User: Which surface of the target, a histidine kinase from Pyrobaculum, does this nanobody cover?

Target: MKVRELLKDNVIFCYADEPVECAVAKMYAANVGSVVVMDRANRPVGIVTERDIVRFLAQEIDLKTPLEQVAKKSLITVSPEESIVSAAAKMIENNIRHMPVVEGGRVVGVISIRDVLRALVTAEAFP

Starting nanobody: QWQLVESGGGLVQAGGSLRLSCTASGRLSSIFAIGWYRQTAGNEREWVAYITSLSFDDYADSVKGRFTISRDNAKNTVYLQMNSLKPEDTAVYYCAATNRVSYSFREGDGYDSWGQGTPVTVSS

Predicted complex (target, then binder):
């Protein structure tokens, strides 16, 4: 099974000059664990996860702070053509739970370790 | 789809204040974001402010510090308090609502319900 088969139709994002509150609102509204951070040219410049929100609160970061000041730049990505097992291995090796999926320099989605686990459990139940 | 009705527009002198209201036909708490936009003749709509269902607010640079957006869920109404008004604030003001989260709340393309508009004129 390829990563492409697990992708949603839409990328959930905030612009880099939007506050941390944008990411919180979108995580809540879309029920997602991560939000892509994009520049005004719609290029991915980072990612923010629920784990990061916990860290921001622990560090007493003001939620009005622009995302560009606090978001981790995306360093670990995956192709939609990679296997979901390879994507899971990459996430485990790098101690991350979410990866942007990139094709042709653009983000086409985000894959999580939970997405991979769900797919593997479903495939096991229906051999 | 929500029906949205704006009110509170009118004529005001520069330096004055005005409060716009946007009343929604459904429960306000079920709407992820409500935004205010303004438009002058021959120009595209310009984003002014938005407020989310979590009461997170954001403002265009041109109005920051002068305008305040707020919500009253009991009245199904969002307010735009406009202080220190300038002639440049003259426009038709529209409220808009969305549950689309794959668009920026700063961009009108993500909003799928729009009010009819309320005109605001600021005289010098």
């Amino acid at each position: 099974m390829k990563v492409r088969e697990l992708l949603k139709d839409n990328v959930i994002f905030c612009y880099a000059d939007e506050p941390v509150e944008c990411a919180v609102a979108k995580m809540y509204a879309a029920n997602v664990g991560s939000v892509v951070v994009m520049d005004r040219a719609n290029r991915p410049v980072g990612i923010v996860t629920e784990r990061d929100i916990v860290r921001f609160l622990a560090q007493e970061i003001d939620l009005k702070t622009p995302l560009e000041q606090v978001a981790k730049k995306s360093l670990i990505t995956v192709s939609p053509e990679e296997s979901i097992v390879s994507a899971a291995a990459k996430m485990i090796e790098n101690n991350i739970r979410h990866m942007p999926v990139v094709e042709g320099g653009r983000v086409v989605g985000v894959i999580s370790i939970r997405d991979v686990l769900r797919a593997l459990v479903t495939a096991e139940a229906f051999p | 789809q929500w029906q949205l009705v704006e009110s509170g527009g009118g004529l005001v002198q520069a330096g004055g204040s005005l409060r716009l209201s946007c009343t929604a036909s459904g429960r306000l708490s079920s709407i992820f974001a409500i935004g205010w936009y303004r438009q002058t003749a021959g120009n595209e709509r310009e984003w002014v402010a938005y407020i989310t269902s979590l009461s997170f607010d954001d403002y265009a640079d041109s109005v920051k510090g002068r305008f305040t957006i707020s919500r009253d869920n009991a009245k199904n109404t969002v307010y735009l308090q406009m202080n220190s008004l300038k002639p440049e604030d003259t426009a038709v003001y529209y409220c808009a609502a969305t549950n689309r989260v794959s668009y920026s709340f700063r961009e009108g393309d993500g909003y799928d319900s729009w009010g009819q508009g309320t005109p605001v004129t600021v005289s010098s």

Advisor: It covers a helical face from Glu21 to Ala30, a strand bearing Tyr15, and nearby loops rich in charged residues. The nanobody reaches them mainly through CDR2 and CDR3. Numbering is sequential along each chain, with no antibody scheme. All structures and effects on binding here are computed predictions rather than measurements.

User: In the first round, are the nanobody substitutions Phe32 to Leu and Glu107 to Asp predicted to improve on the start?

Advisor: No, they come out roughly equal, so the start remains the running best. In CDR1, Leu32 rests against the target's Ala29 as Phe did. In CDR3, the shorter Asp107 loses the hydrogen bond and packing with target Tyr15, apparently at little net cost.

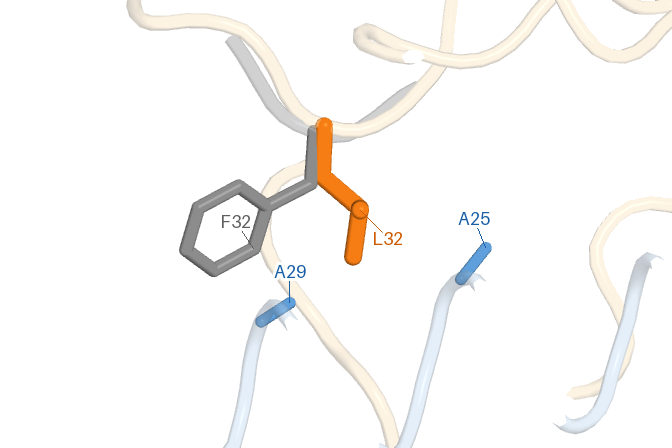
Phe32 to Leu near target Ala25 and Ala29, with the old side chain gray, the new one orange and target residues blue. Throughout, dashed lines are the polar contacts of just the one model drawn; the description keeps to bonds found in a majority of the models.

User: Do Val101 to Tyr and Glu107 to Val leave binding intact?

Advisor: No, predicted binding is impaired. Val101 in CDR3 sat against target Ala29 and Ala30, while Glu107 bonded to Tyr15. The variant cannot be placed reliably, but tyrosine may be too bulky so close to the helix.

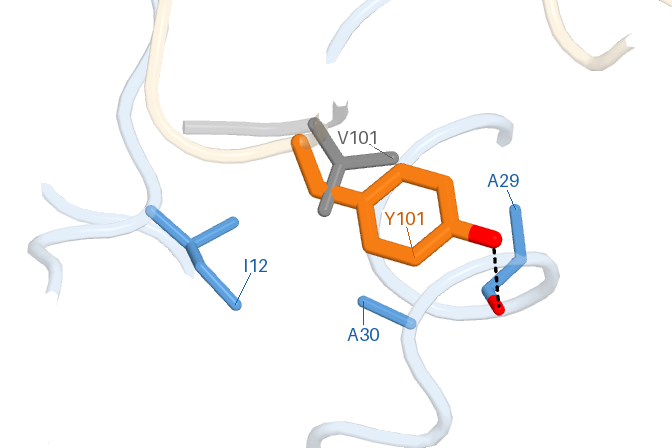
Val101 to Tyr, with target Ile12, Ala29 and Ala30.

User: What is the expected outcome of Asp57 to Gln with Ser104 to Ile?

Advisor: Likely much impaired. Asp57 in CDR2 formed a salt bridge with target Lys64, and Ser104 lay against target Tyr15. No dependable pose emerges; either the lost charge or the added bulk could be responsible.

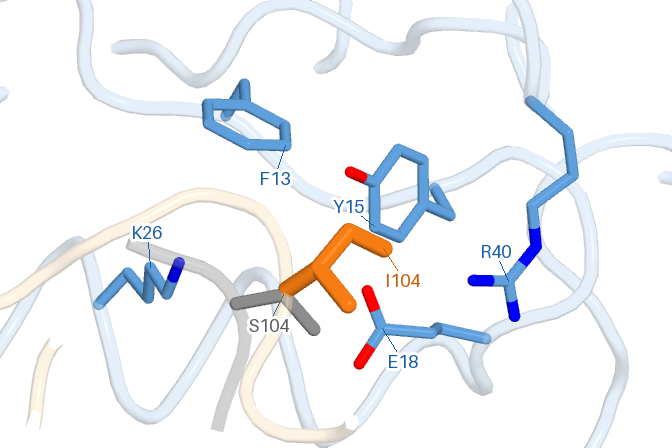
Ser104 to Ile laid onto the earlier design's pose, near target Phe13, Tyr15 and Glu18.

User: Is binding lower or higher after Phe56 to Leu and Arg106 to Leu?

Advisor: Far lower, by prediction. Phe56 covered Glu21 and Val24 on the target helix, and Arg106 paired with target Asp17. The new contacts are uncertain, but leucine offers less surface than the ring and cannot form a salt bridge.

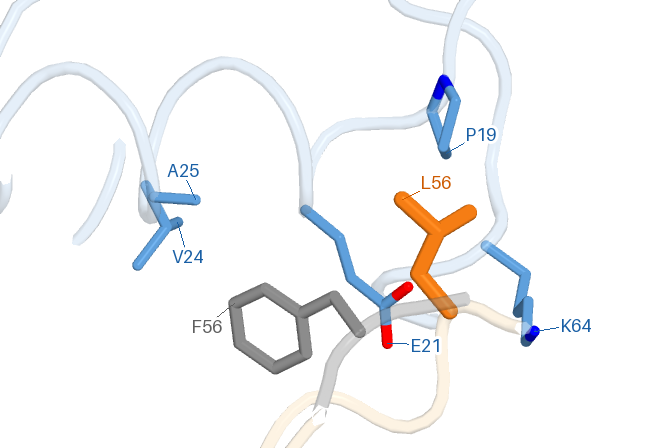
Phe56 to Leu, with target Glu21, Val24 and Ala25.

User: Explain what Asp57 to Gln and Ser102 to Tyr do.

Advisor: They impair modelled binding. Gln57 keeps the backbone hydrogen bond to target Lys64 and escapes the like charge of Glu21, but gives up the salt bridge. Tyr102 extends serine's contact with target Asn10 to Val11 and Ile12, so touching more of the target does not guarantee a gain.

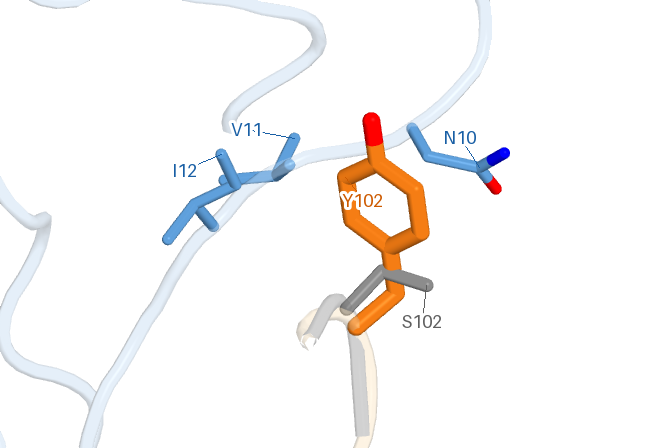
Ser102 to Tyr beside target Asn10, Val11 and Ile12.

User: Are Tyr50 to Arg and Ser102 to Ala likely to hurt the interaction?

Advisor: Yes, they are predicted to hurt it badly. Tyr50 in CDR2 only grazed target Glu18 and Cys22, and Ser102 touched Asn10. With no reliable placement of the variant, these modest contacts leave the large drop unexplained.

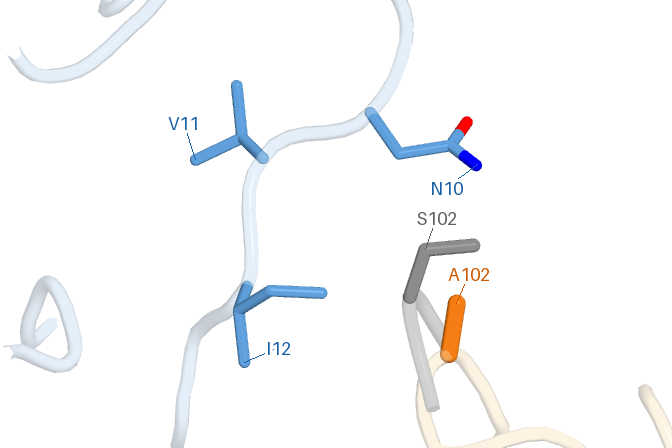
Ser102 to Ala beside target Asn10, Val11 and Ile12.

User: Is Asp58 to Leu with Tyr103 to Trp predicted to beat the running best?

Advisor: No, it is a large step backward. Asp58 sat near the like-charged target Glu18, and Tyr103 made a backbone hydrogen bond to target Lys26. Any relief from repulsion seems outweighed, though the variant's pose is too uncertain to show how.

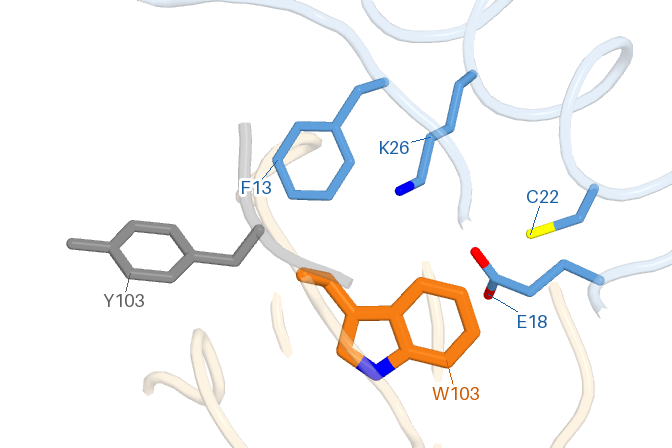
Tyr103 to Trp, with target Phe13, Glu18, Cys22 and Lys26.

User: Does binding survive Phe32 to Leu and Phe105 to Trp?

Advisor: Yes, and it is predicted to improve, making this the running best. Phe105 lay against target Lys26; the broader Trp105 also reaches Ala25, as the nanobody's Leu54 now does. Leu32 still meets target Ala29. Fuller coverage of the helix is a plausible reason, although the two substitutions are not separated.

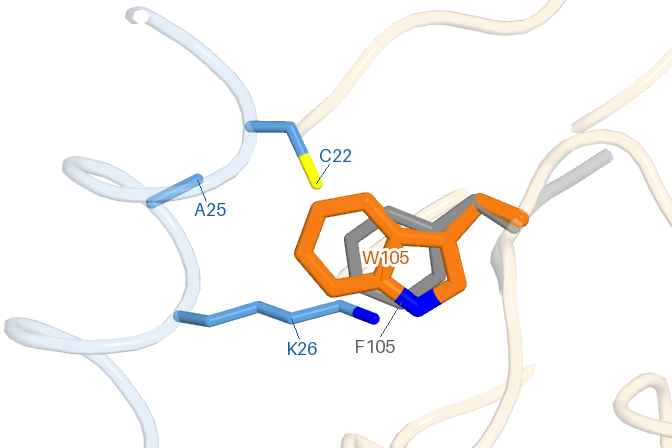
Phe105 to Trp, with target Cys22, Ala25 and Lys26.

User: What is expected from Leu32 to Phe and Val101 to Thr on that design?

Advisor: Likely improved binding, and both carry forward alongside Trp105. Val101 was touching target Ile12 and Ala30. Thr101 lies against Lys26, Ala29 and Ala30, keeping the backbone hydrogen bond to Lys26. The restored Phe32 meets Ala29, while Leu54 loses Ala25. Threonine, similar to valine in size but polar, may suit this end of the helix, though Phe32 could also contribute.

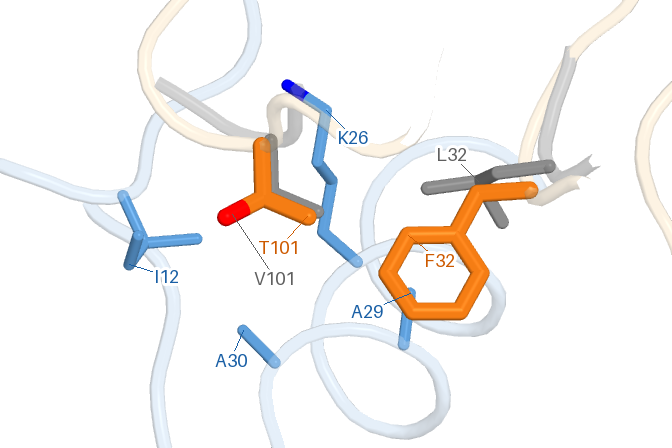
Val101 to Thr and Leu32 to Phe, with target Ile12, Lys26, Ala29 and Ala30.

User: Do Phe32 to Met and Ser104 to Thr lower or raise binding?

Advisor: They lower it sharply in the prediction. Met32 keeps the contact with target Ala29, and Thr104 stays on Tyr15 while adding a hydrogen bond to Glu18. However, the nanobody's Glu107 loses its hold on Tyr15. A similar loss was tolerated in the first round, so the contacts do not fully explain this.

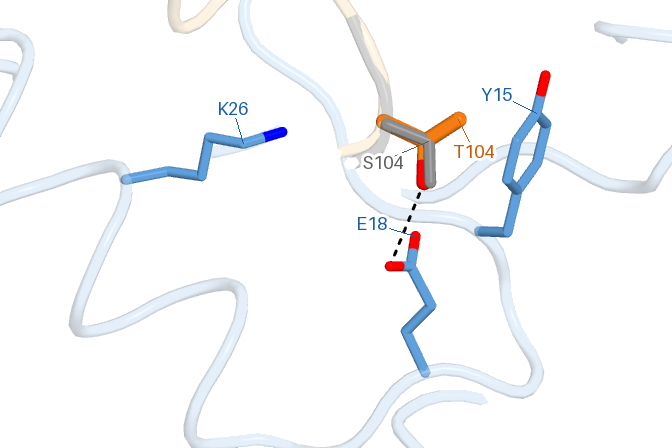
Ser104 to Thr, with target Tyr15, Glu18 and Lys26.

User: What do Thr101 to Ile and Tyr103 to Trp do to binding?

Advisor: They greatly impair computed binding. Both original residues made backbone hydrogen bonds to target Lys26, and the variant finds no convincing pose. Larger side chains might shift this stretch of CDR3 out of bonding range.

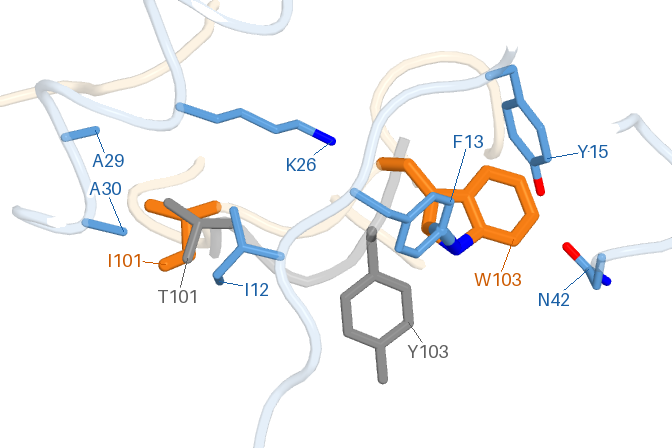
Thr101 to Ile and Tyr103 to Trp, with target residues including Phe13, Lys26 and Ala30.

User: Would Leu54 to Ile and Trp105 to Gln harm the interaction?

Advisor: Yes, the expected harm is severe. Gln105 only brushes target Glu18 and Lys26, where tryptophan covered Ala25 and Lys26, and the nanobody's Thr101 loses Ala29. Ile54 keeps target Tyr28 and adds Ala25, and Phe32 gains Ala25 and Lys26. Those gains may be a poor replacement for a broad ring.

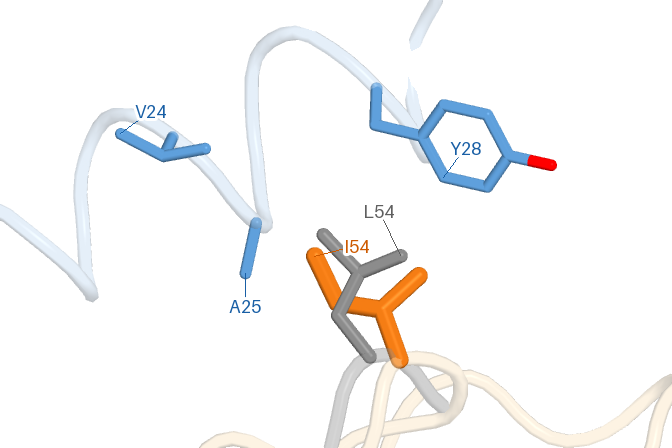
Leu54 to Ile, with target Val24, Ala25 and Tyr28.

User: Are Ser102 to Thr and Tyr103 to Asp a predicted improvement?

Advisor: No, a step backward. Thr102 still touches target Asn10, and Asp103 retains the backbone hydrogen bond to Lys26. The unchanged contacts offer no explanation.

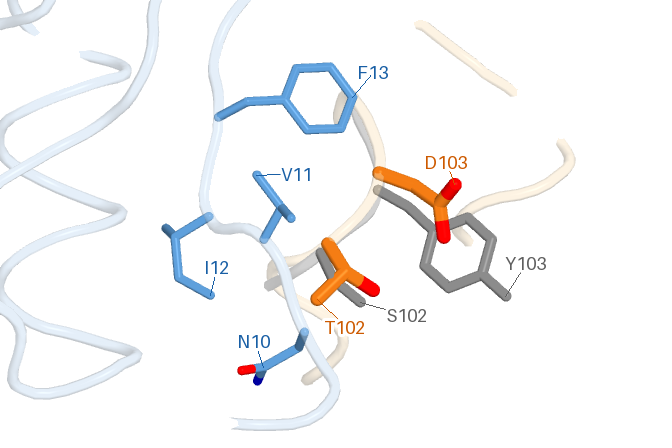
Ser102 to Thr and Tyr103 to Asp, with target Asn10, Val11, Ile12 and Phe13.

User: Does Phe56 to Val with Ser102 to Thr preserve binding?

Advisor: No, modelled binding falls steeply. Val56 keeps target Glu21 but no longer reaches Val24, while Thr102 stays on Asn10. Both rounds that shrink Phe56 fare badly, suggesting that its hydrophobic reach matters, though neither changes it alone.

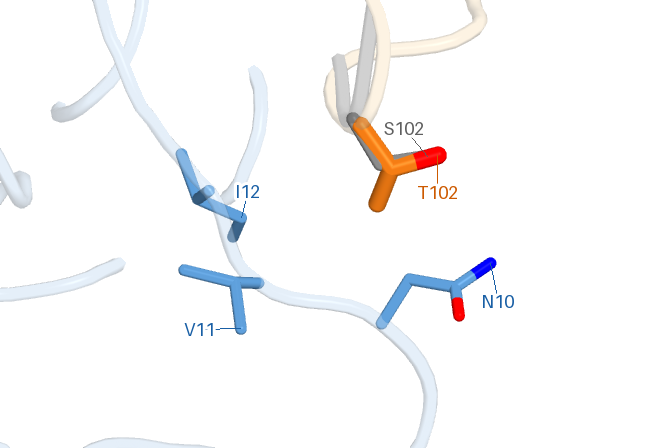
Ser102 to Thr beside target Asn10, Val11 and Ile12.

User: How should Ser102 to Gly with Arg106 to Tyr compare with the running best?

Advisor: It is expected to bind much worse. Ser102 touched target Asn10, and in the running best Arg106 forms salt bridges with both Asp17 and Glu18. The variant's placement is unresolved, but neutral tyrosine cannot supply the charge that complements this acidic loop.

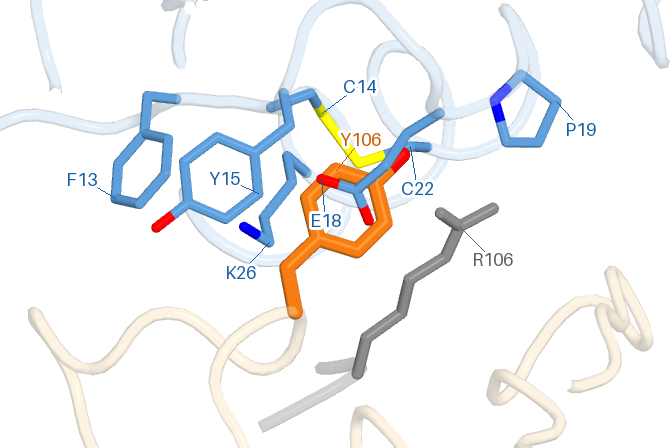
Arg106 to Tyr laid onto the earlier design's pose, near target Tyr15, Glu18 and Pro19.

User: Is binding higher or lower with Thr52 to Tyr and Arg106 to Val?

Advisor: Much lower, as modelled. Thr52 in CDR2 fitted against target Ala25, where tyrosine may crowd the helix, and valine cannot replace arginine's salt bridges. Without a trustworthy pose, both explanations are inferences.

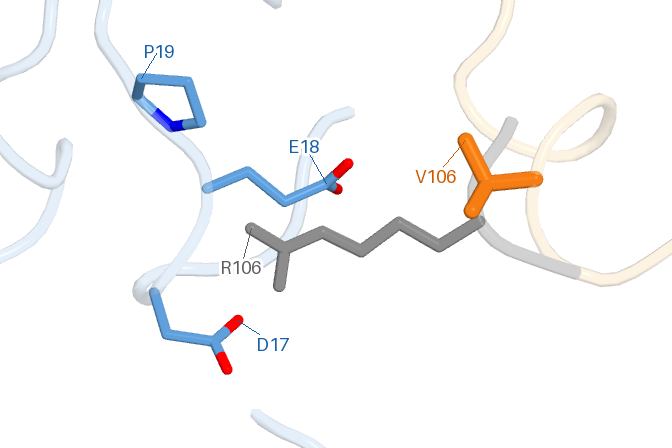
Arg106 to Val laid onto the earlier design's pose, near target Asp17, Glu18 and Pro19.

User: Explain the effect of Ser102 to Gly and Trp105 to Phe.

Advisor: They strongly impair predicted binding. Phe105 retains target Lys26 but loses Ala25. Gly102 only skims the target from Asn10 to Phe13, where serine rested on Asn10. A smaller ring and a more flexible loop could both contribute.

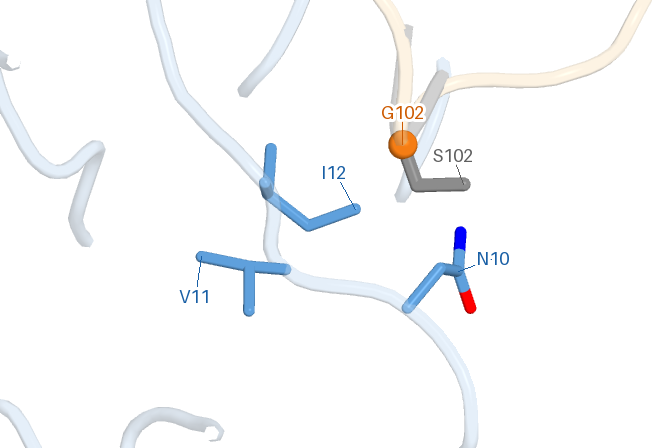
Ser102 to Gly beside target Asn10, Val11 and Ile12.

User: Which design is best overall?

Advisor: The one from the ninth round, which differs from the start by Val101 to Thr and Phe105 to Trp. It is predicted to bind far better than the start, with moderate confidence in its interface.

Final nanobody: QWQLVESGGGLVQAGGSLRLSCTASGRLSSIFAIGWYRQTAGNEREWVAYITSLSFDDYADSVKGRFTISRDNAKNTVYLQMNSLKPEDTAVYYCAATNRTSYSWREGDGYDSWGQGTPVTVSS

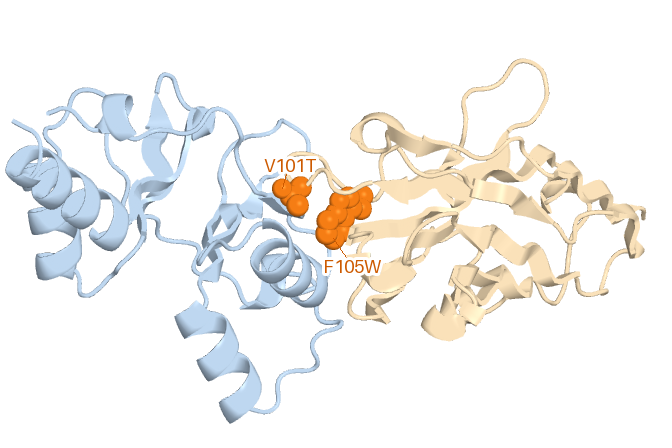
The final complex, with the target pale blue, the nanobody pale orange, and the changed side chains Thr101 and Trp105 as orange spheres.

User: What does this target want from a binder?

Advisor: The predictions favor close coverage of its helix. That means tryptophan at nanobody position 105 over target Ala25 and Lys26, phenylalanine at 56 over Glu21 and Val24, and a compact threonine at 101 beside Ala29 and Ala30. The nanobody's Phe32, Thr52 and Leu54 complete the patch, while Thr101 and Tyr103 make backbone hydrogen bonds to target Lys26.

Around the helix, they favor complementary charges, with Arg106 facing target Asp17 and Glu18, and Asp57 facing target Lys64. Small serines at 102 and 104 sit against target Asn10 and Tyr15.

They disfavor shrinking the rings at 56 and 105, removing those charges, adding bulk at 52, 101 or 104, and the replacements tried for Ser102 and Tyr103. Because every round pairs two substitutions, each preference at a single position remains an inference.